User: The target is a carrier domain-containing protein from Pseudomonadota, and the binder is a nanobody.

Target sequence: MRDEIIEIIRVASKPRKPDLSDENKSLFDVGLDSLDYASTIMELEEKYNLQIVEEDMDKLVSLKDMVSFVEARVAKS

Starting nanobody: EVQLVESGGGVVQPGGSLRLSCVASRIDVSRSMMAWYRQTPGNQRDWLATIFASGRTFYADSVKGRFTVSRDNAKNTVYLQMNSLRPEDTALYYCRDASHNYWGQGTLVTVSS

In silico complex, binder last:
Amino acid sequence: MRDEIIEIIRVASKPRKPDLSDENKSLFDVGLDSLDYASTIMELEEKYNLQIVEEDMDKLVSLKDMVSFVEARVAKS
Amino acid sequence: EVQLVESGGGVVQPGGSLRLSCVASRIDVSRSMMAWYRQTPGNQRDWLATIFASGRTFYADSVKGRFTVSRDNAKNTVYLQMNSLRPEDTALYYCRDASHNYWGQGTLVTVSS
């Protein structure tokens, strides 16, 4: 799951190669822009069959945030 | 349909300040992730700043400490306050939302020494 989410972020941020070694760092601080971030959210929704509302987004800005959110949602289904 | 109209551009001297406005229609900026970009001829659009629905903000390193994104929900408007302007800030400036796949005409900022 973590590696799958890393790949989603890397694809959304091409041609940039963000440094995701610090999972607590904001994706904006490793070089994603708002469109890259929005693409990441859309890919998470599609891959994991989730609904991510605007009220959740400001809590989903790091790799760790995204992994924790997806794990919690998949575990409950 | 969603429309975003940028305004407030103009000619300023280096070290000057300018506030850009983005008036939205058919989208609620208080519930949207909004962003500012700029573009010079022959180059890609550069991301500058994002404001989340919650009001949390993020900035590109090139403008951090000089530019501030904000909004007025009653006017459905997003602002970009630009301080300590430099000639390299000369560009066409755009606002955008994550759910909107359209670039408006933008507003031109010229910083002339």

What is the site like?

Reply: It spans helices and loops, mixing hydrophobic side chains with acidic ones. Numbering is sequential along each chain, with no antibody scheme. All structures and outcomes here are computed predictions, untested by experiment.

User: The first step combines R31H and F52S in the nanobody. CDR1's Arg31 forms a salt bridge with target Glu55, and CDR2's Phe52 rests against target Phe28, Tyr37, Met57, Asp58 and Val61. What happens?

Reply: The variant ranks far worse than the start, with no reliable binding pose. Losing either the charge pair or the aromatic surface could be responsible.

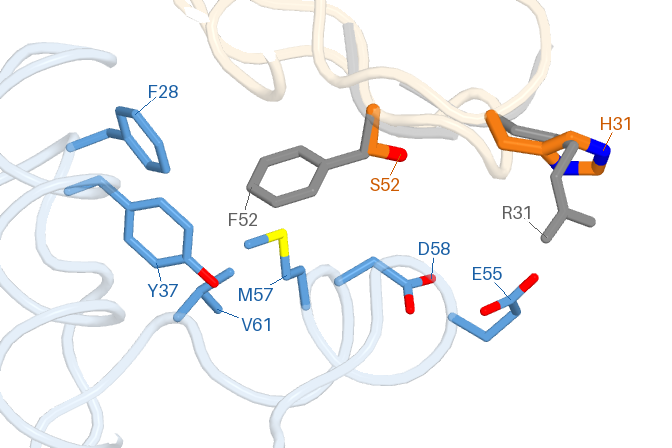
R31H and F52S, overlaid on the starting pose near target Phe28, Tyr37 and Glu55, with old side chains gray, new ones orange and target residues blue. In every panel, a dashed line is a polar contact in that particular model; the description keeps to bonds found in a majority of the models.

User: What about A35Q? This CDR1 alanine only grazes target Ser34.

Reply: It scores far below the start, and the complex cannot be modelled confidently. There may be too little room for glutamine.

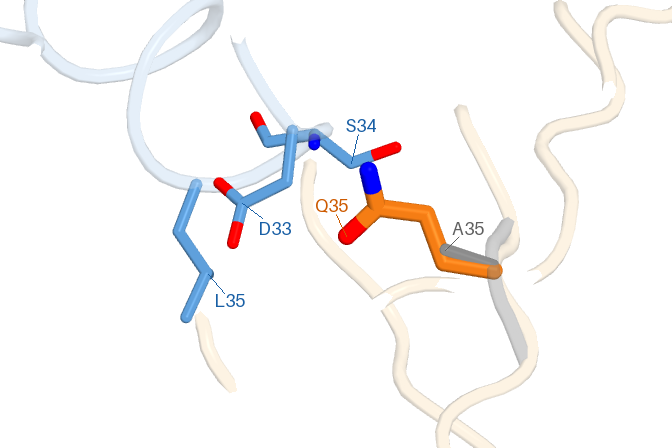
A35Q overlaid on the starting pose, near target Asp33, Ser34 and Leu35.

User: CDR2's Phe58 lies against target Phe28 and Val61. How does F58L fare?

Reply: It is predicted to be very damaging, leaving the pose uncertain. Leucine is hydrophobic too, but probably cannot replace the flat ring.

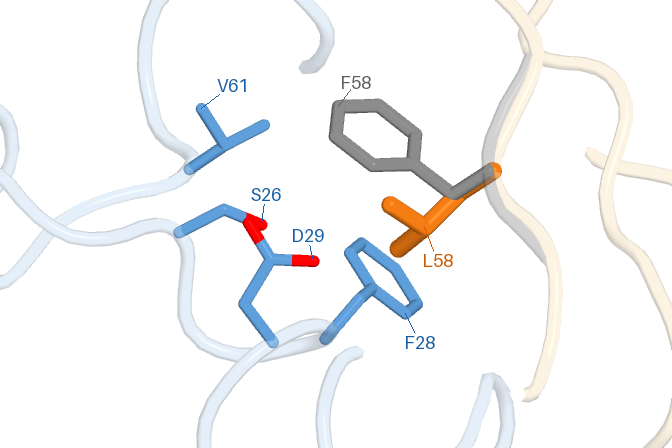
F58L overlaid on the starting pose, near target Phe28 and Val61.

User: Take F52I with S54L. Binder Phe52 covers the patch around target Tyr37, and CDR2's Ser54 hydrogen-bonds to target Asp58.

Reply: This pair ranks far worse, with no dependable pose. A ring and a hydrogen-bond donor disappear together, so their effects cannot be separated.

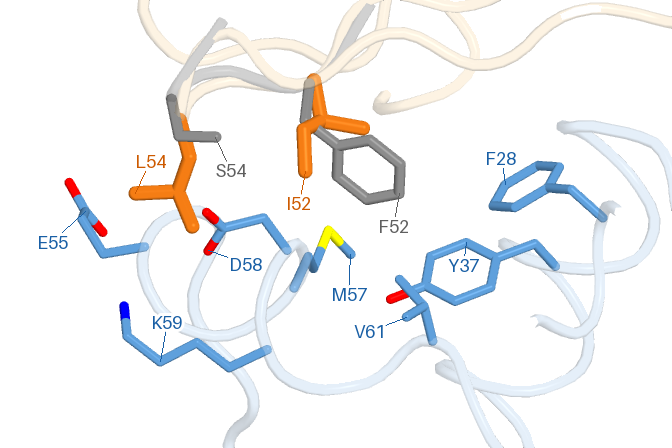
F52I and S54L overlaid on the starting pose, near target Tyr37, Met57 and Asp58.

User: And R31N alone, replacing the arginine that pairs with target Glu55?

Reply: The result is expected to be a weaker binder than the start. Its placement is uncertain, but short, neutral asparagine cannot form a salt bridge, which suggests that interaction matters.

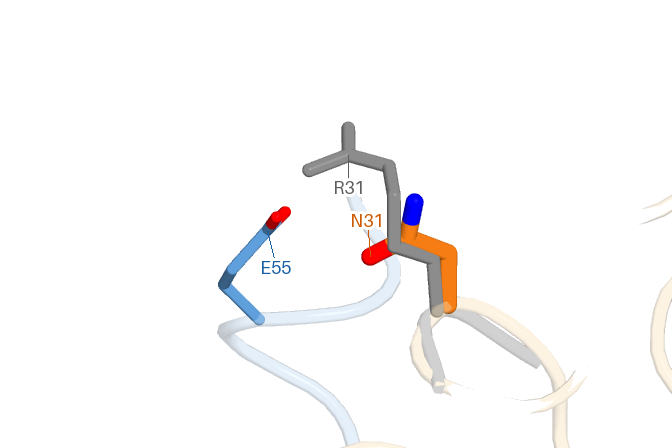
R31N overlaid on the starting pose, near target Glu55.

User: In CDR3, Arg96 leans on target Leu35. What does R96I do?

Reply: It ranks far better and becomes the current lead. Isoleucine keeps the contact, and a nonpolar branch probably suits leucine better than a charged group does. Binder Met33 also shifts from target Ser34 to Ala38, while binder Ala53 and Ala98 meet target Glu54 and Ser34, respectively.

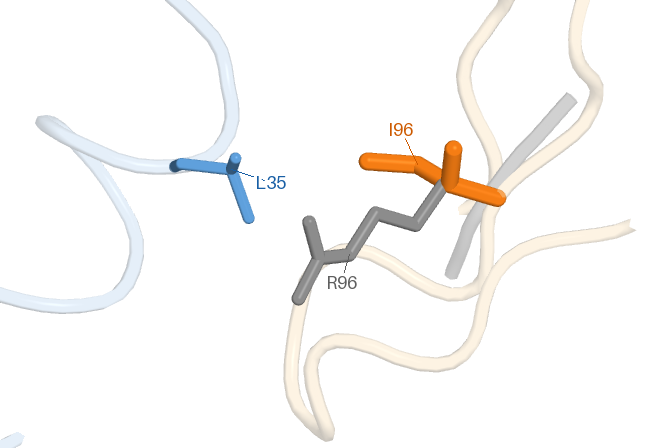
R96I beside target Leu35.

User: With R96I in place, what comes of F58L, where the ring touches target Phe28 and Val61?

Reply: It scores below the current lead. Leucine reaches target Phe28 but loses Val61, and binder Ser54 packs less against target Asp58. A ring seems necessary to span both hydrophobic residues.

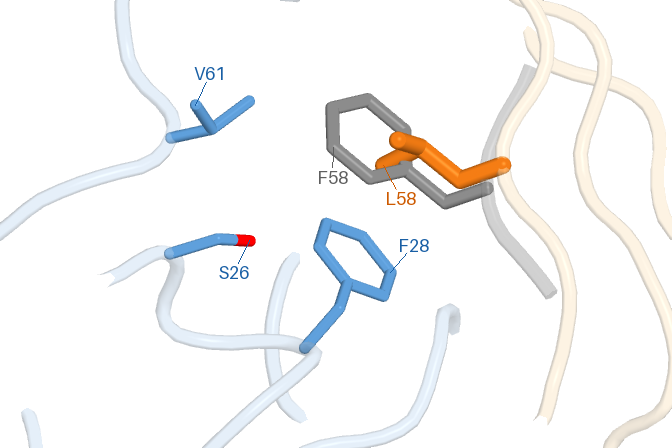
F58L near target Ser26, Phe28 and Val61.

User: How about F52Y with R56G? Binder Phe52 sits on the patch around target Tyr37, and CDR2's Arg56 touches target Asp58, hydrogen-bonding to its backbone.

Reply: Together they are predicted to be highly damaging, and no trustworthy pose emerges. The added hydroxyl, the missing arginine or glycine's flexibility might each contribute.

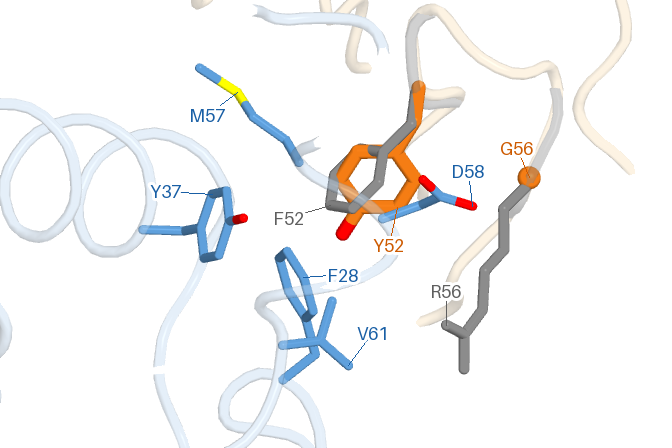
F52Y and R56G overlaid on the current lead's pose, near target Tyr37, Asp58 and Val61.

User: CDR3's Asn101 only brushes target Leu35. Does N101S matter?

Reply: It ranks about level with the current lead and is not kept. Serine makes equally little contact, so this position appears peripheral.

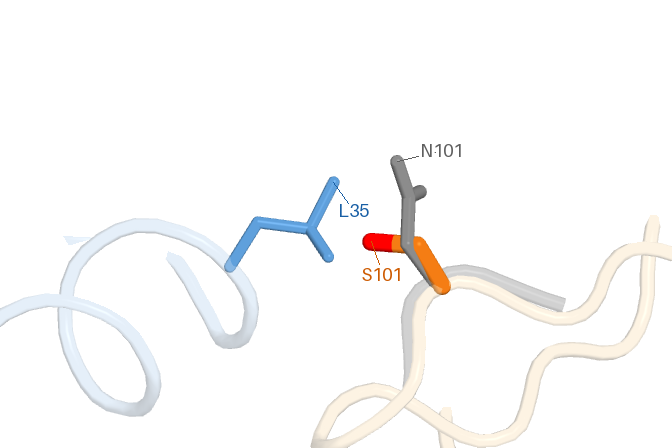
N101S near target Leu35.

User: What if F58Y adds a hydroxyl to the ring facing target Phe28 and Val61?

Reply: That is predicted to be tolerated, with essentially no difference, so phenylalanine stays. Tyrosine keeps both contacts, consistent with the ring being what counts.

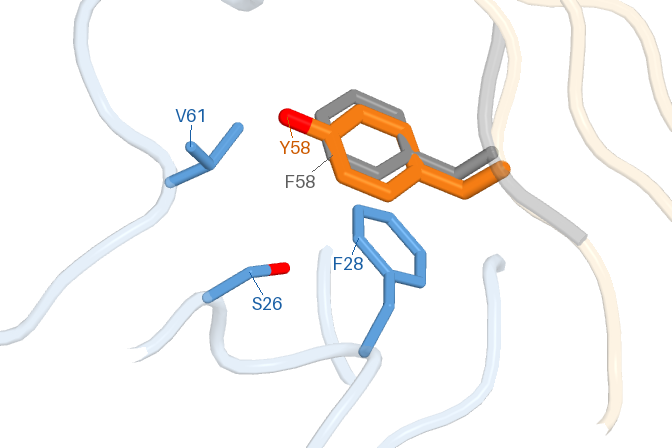
F58Y near target Ser26, Phe28 and Val61.

User: Consider R31K with S54N, changing the binder's salt bridge to target Glu55 and its hydrogen bond to target Asp58.

Reply: This variant is expected to be a weaker binder than the current lead. Asparagine preserves the hydrogen bond, but lysine loses the salt bridge and scarcely reaches target Glu54. Binder Met33 also loses its backbone hydrogen bond to that glutamate. Positive charge alone may be insufficient, though neither change is isolated.

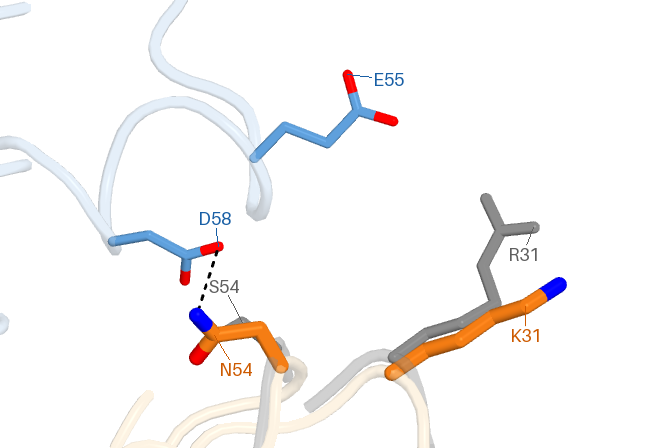
R31K and S54N near target Glu55 and Asp58.

User: This step pairs F58Y with A98Y. Binder Phe58 contacts target Phe28 and Val61, while CDR3's Ala98 sits against target Ser34.

Reply: It scores far below the current lead. Binder Tyr58 adds target Ser26, and Tyr98 reaches target Ala38, Glu54 and Met57. However, binder Met33 leaves target Ala38, and binder Ser99 loses its hydrogen bond to target Glu54. Since F58Y alone is neutral, the likely cause is the bulk of Tyr98 displacing its neighbors.

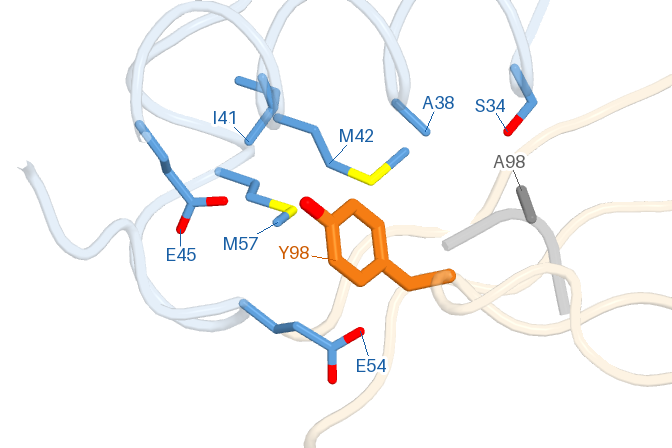
A98Y near target Ser34, Ala38, Glu54 and Met57.

User: And R31T with S54D, at the positions that engage target Glu55 and Asp58?

Reply: The combination ranks far worse. Threonine loses the salt bridge, and aspartate, despite a backbone hydrogen bond, puts negative charge beside target Asp58. Lost attraction and added repulsion plausibly both hurt on this acidic edge.

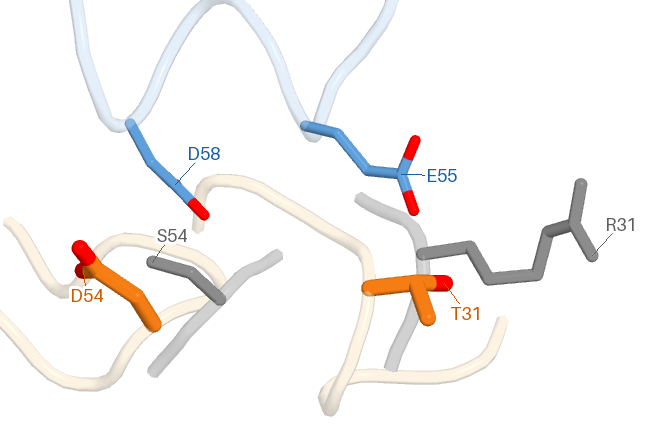
R31T and S54D near target Glu55 and Asp58.

User: What about T50V with S99Y? CDR2's Thr50 hydrogen-bonds to target Ser34, and CDR3's Ser99 to target Glu54.

Reply: The pair is predicted to be advantageous and joins R96I in the current lead. Both old hydrogen bonds go, but valine nestles against target Phe28 and Ser34. Tyrosine lies across target Ala38, Ile41, Met42, Glu54 and Met57 and hydrogen-bonds to Glu45. The added burial probably outweighs the losses and binder Asp97's new proximity to the like-charged target Glu54, though neither change can be credited alone.

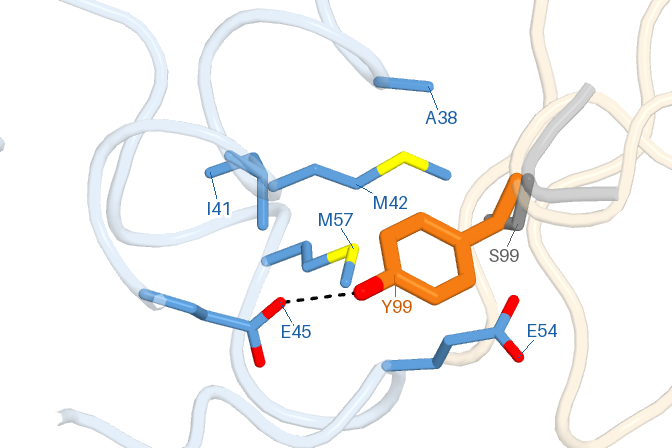
S99Y near target Ala38, Ile41, Met42, Glu45, Glu54 and Met57.

User: How does F52Y do by itself? The phenylalanine still touches target Phe28, Tyr37, Met57, Asp58 and Val61.

Reply: It ranks worse than the current lead. Tyrosine touches the same residues, while binder Met33 slips from target Ala38 to Ser34. The contacts offer little explanation, though the hydroxyl may be awkward to bury.

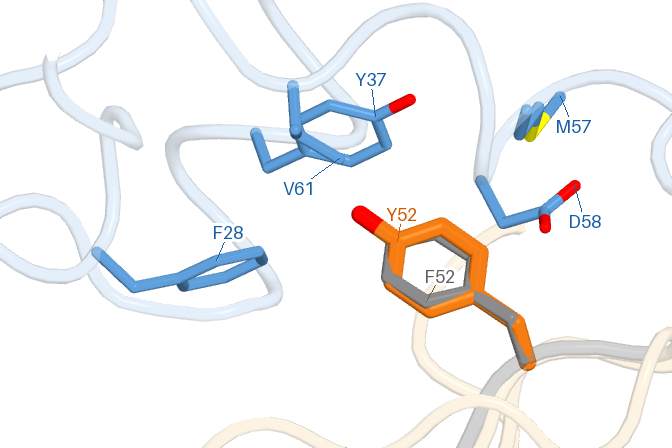
F52Y near target Phe28, Tyr37, Met57, Asp58 and Val61.

User: And F52W, replacing that same phenylalanine on the patch around target Tyr37?

Reply: It is expected to be a much weaker binder. Tryptophan keeps those partners, but binder Met33 loses its backbone hydrogen bond to target Glu54, and binder Ala53 and Arg56 lose packing against target Glu55 and Asp58. The larger ring may push the surrounding loops out of place.

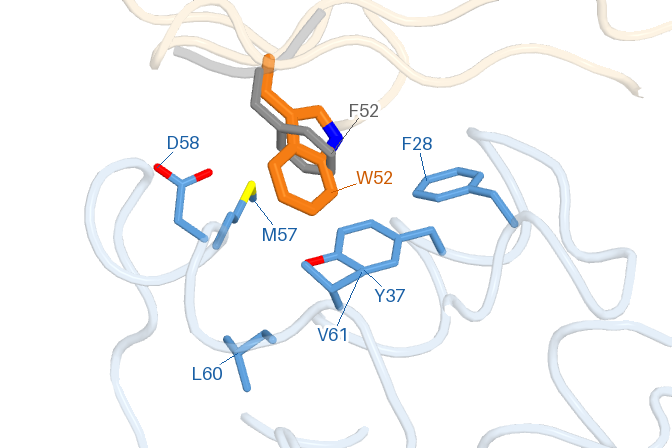
F52W near target Phe28, Tyr37, Met57, Asp58 and Val61.

User: Which design is best overall?

Reply: The one carrying T50V, R96I and S99Y. It ranks far better than the start, and its interface is predicted with confidence.

Final nanobody: EVQLVESGGGVVQPGGSLRLSCVASRIDVSRSMMAWYRQTPGNQRDWLAVIFASGRTFYADSVKGRFTVSRDNAKNTVYLQMNSLRPEDTALYYCIDAYHNYWGQGTLVTVSS

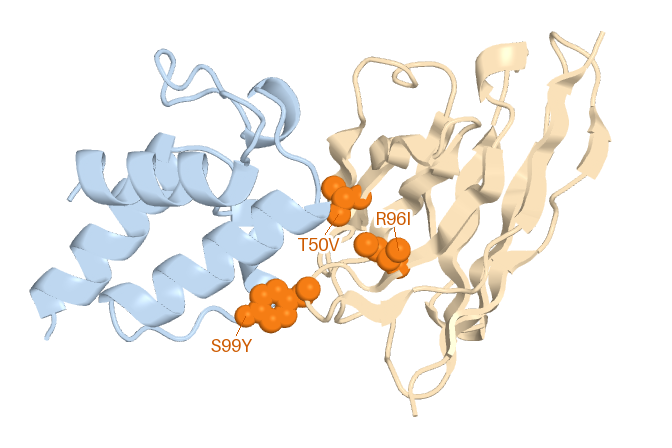
The final complex, with the target pale blue, the binder pale orange and the changed side chains as orange spheres.

User: So what does this target want from a binder?

Reply: The predictions favor close-fitting hydrophobic contacts bordered by polar partners for its acidic residues. On the binder, that means phenylalanine at 52 against target Tyr37 and Met57, phenylalanine or tyrosine at 58 over target Phe28 and Val61, and isoleucine at 96 on target Leu35. Valine at 50 and tyrosine at 99 are favored as a pair, the latter covering the helical surface around target Ile41 and Met42.

At the edge, the favored design keeps binder Arg31 for target Glu55, and binder Ser54 and Arg56 for target Asp58. Framework Tyr37, Trp47 and Lys64 also engage the stretch from target Phe28 to Leu35, but are never varied.

The predictions argue against bulk at binder positions 35 and 98, leucine at 58, and replacing Arg31 or Phe52, even with similar residues. Negative charge beside target Asp58 is probably also best avoided.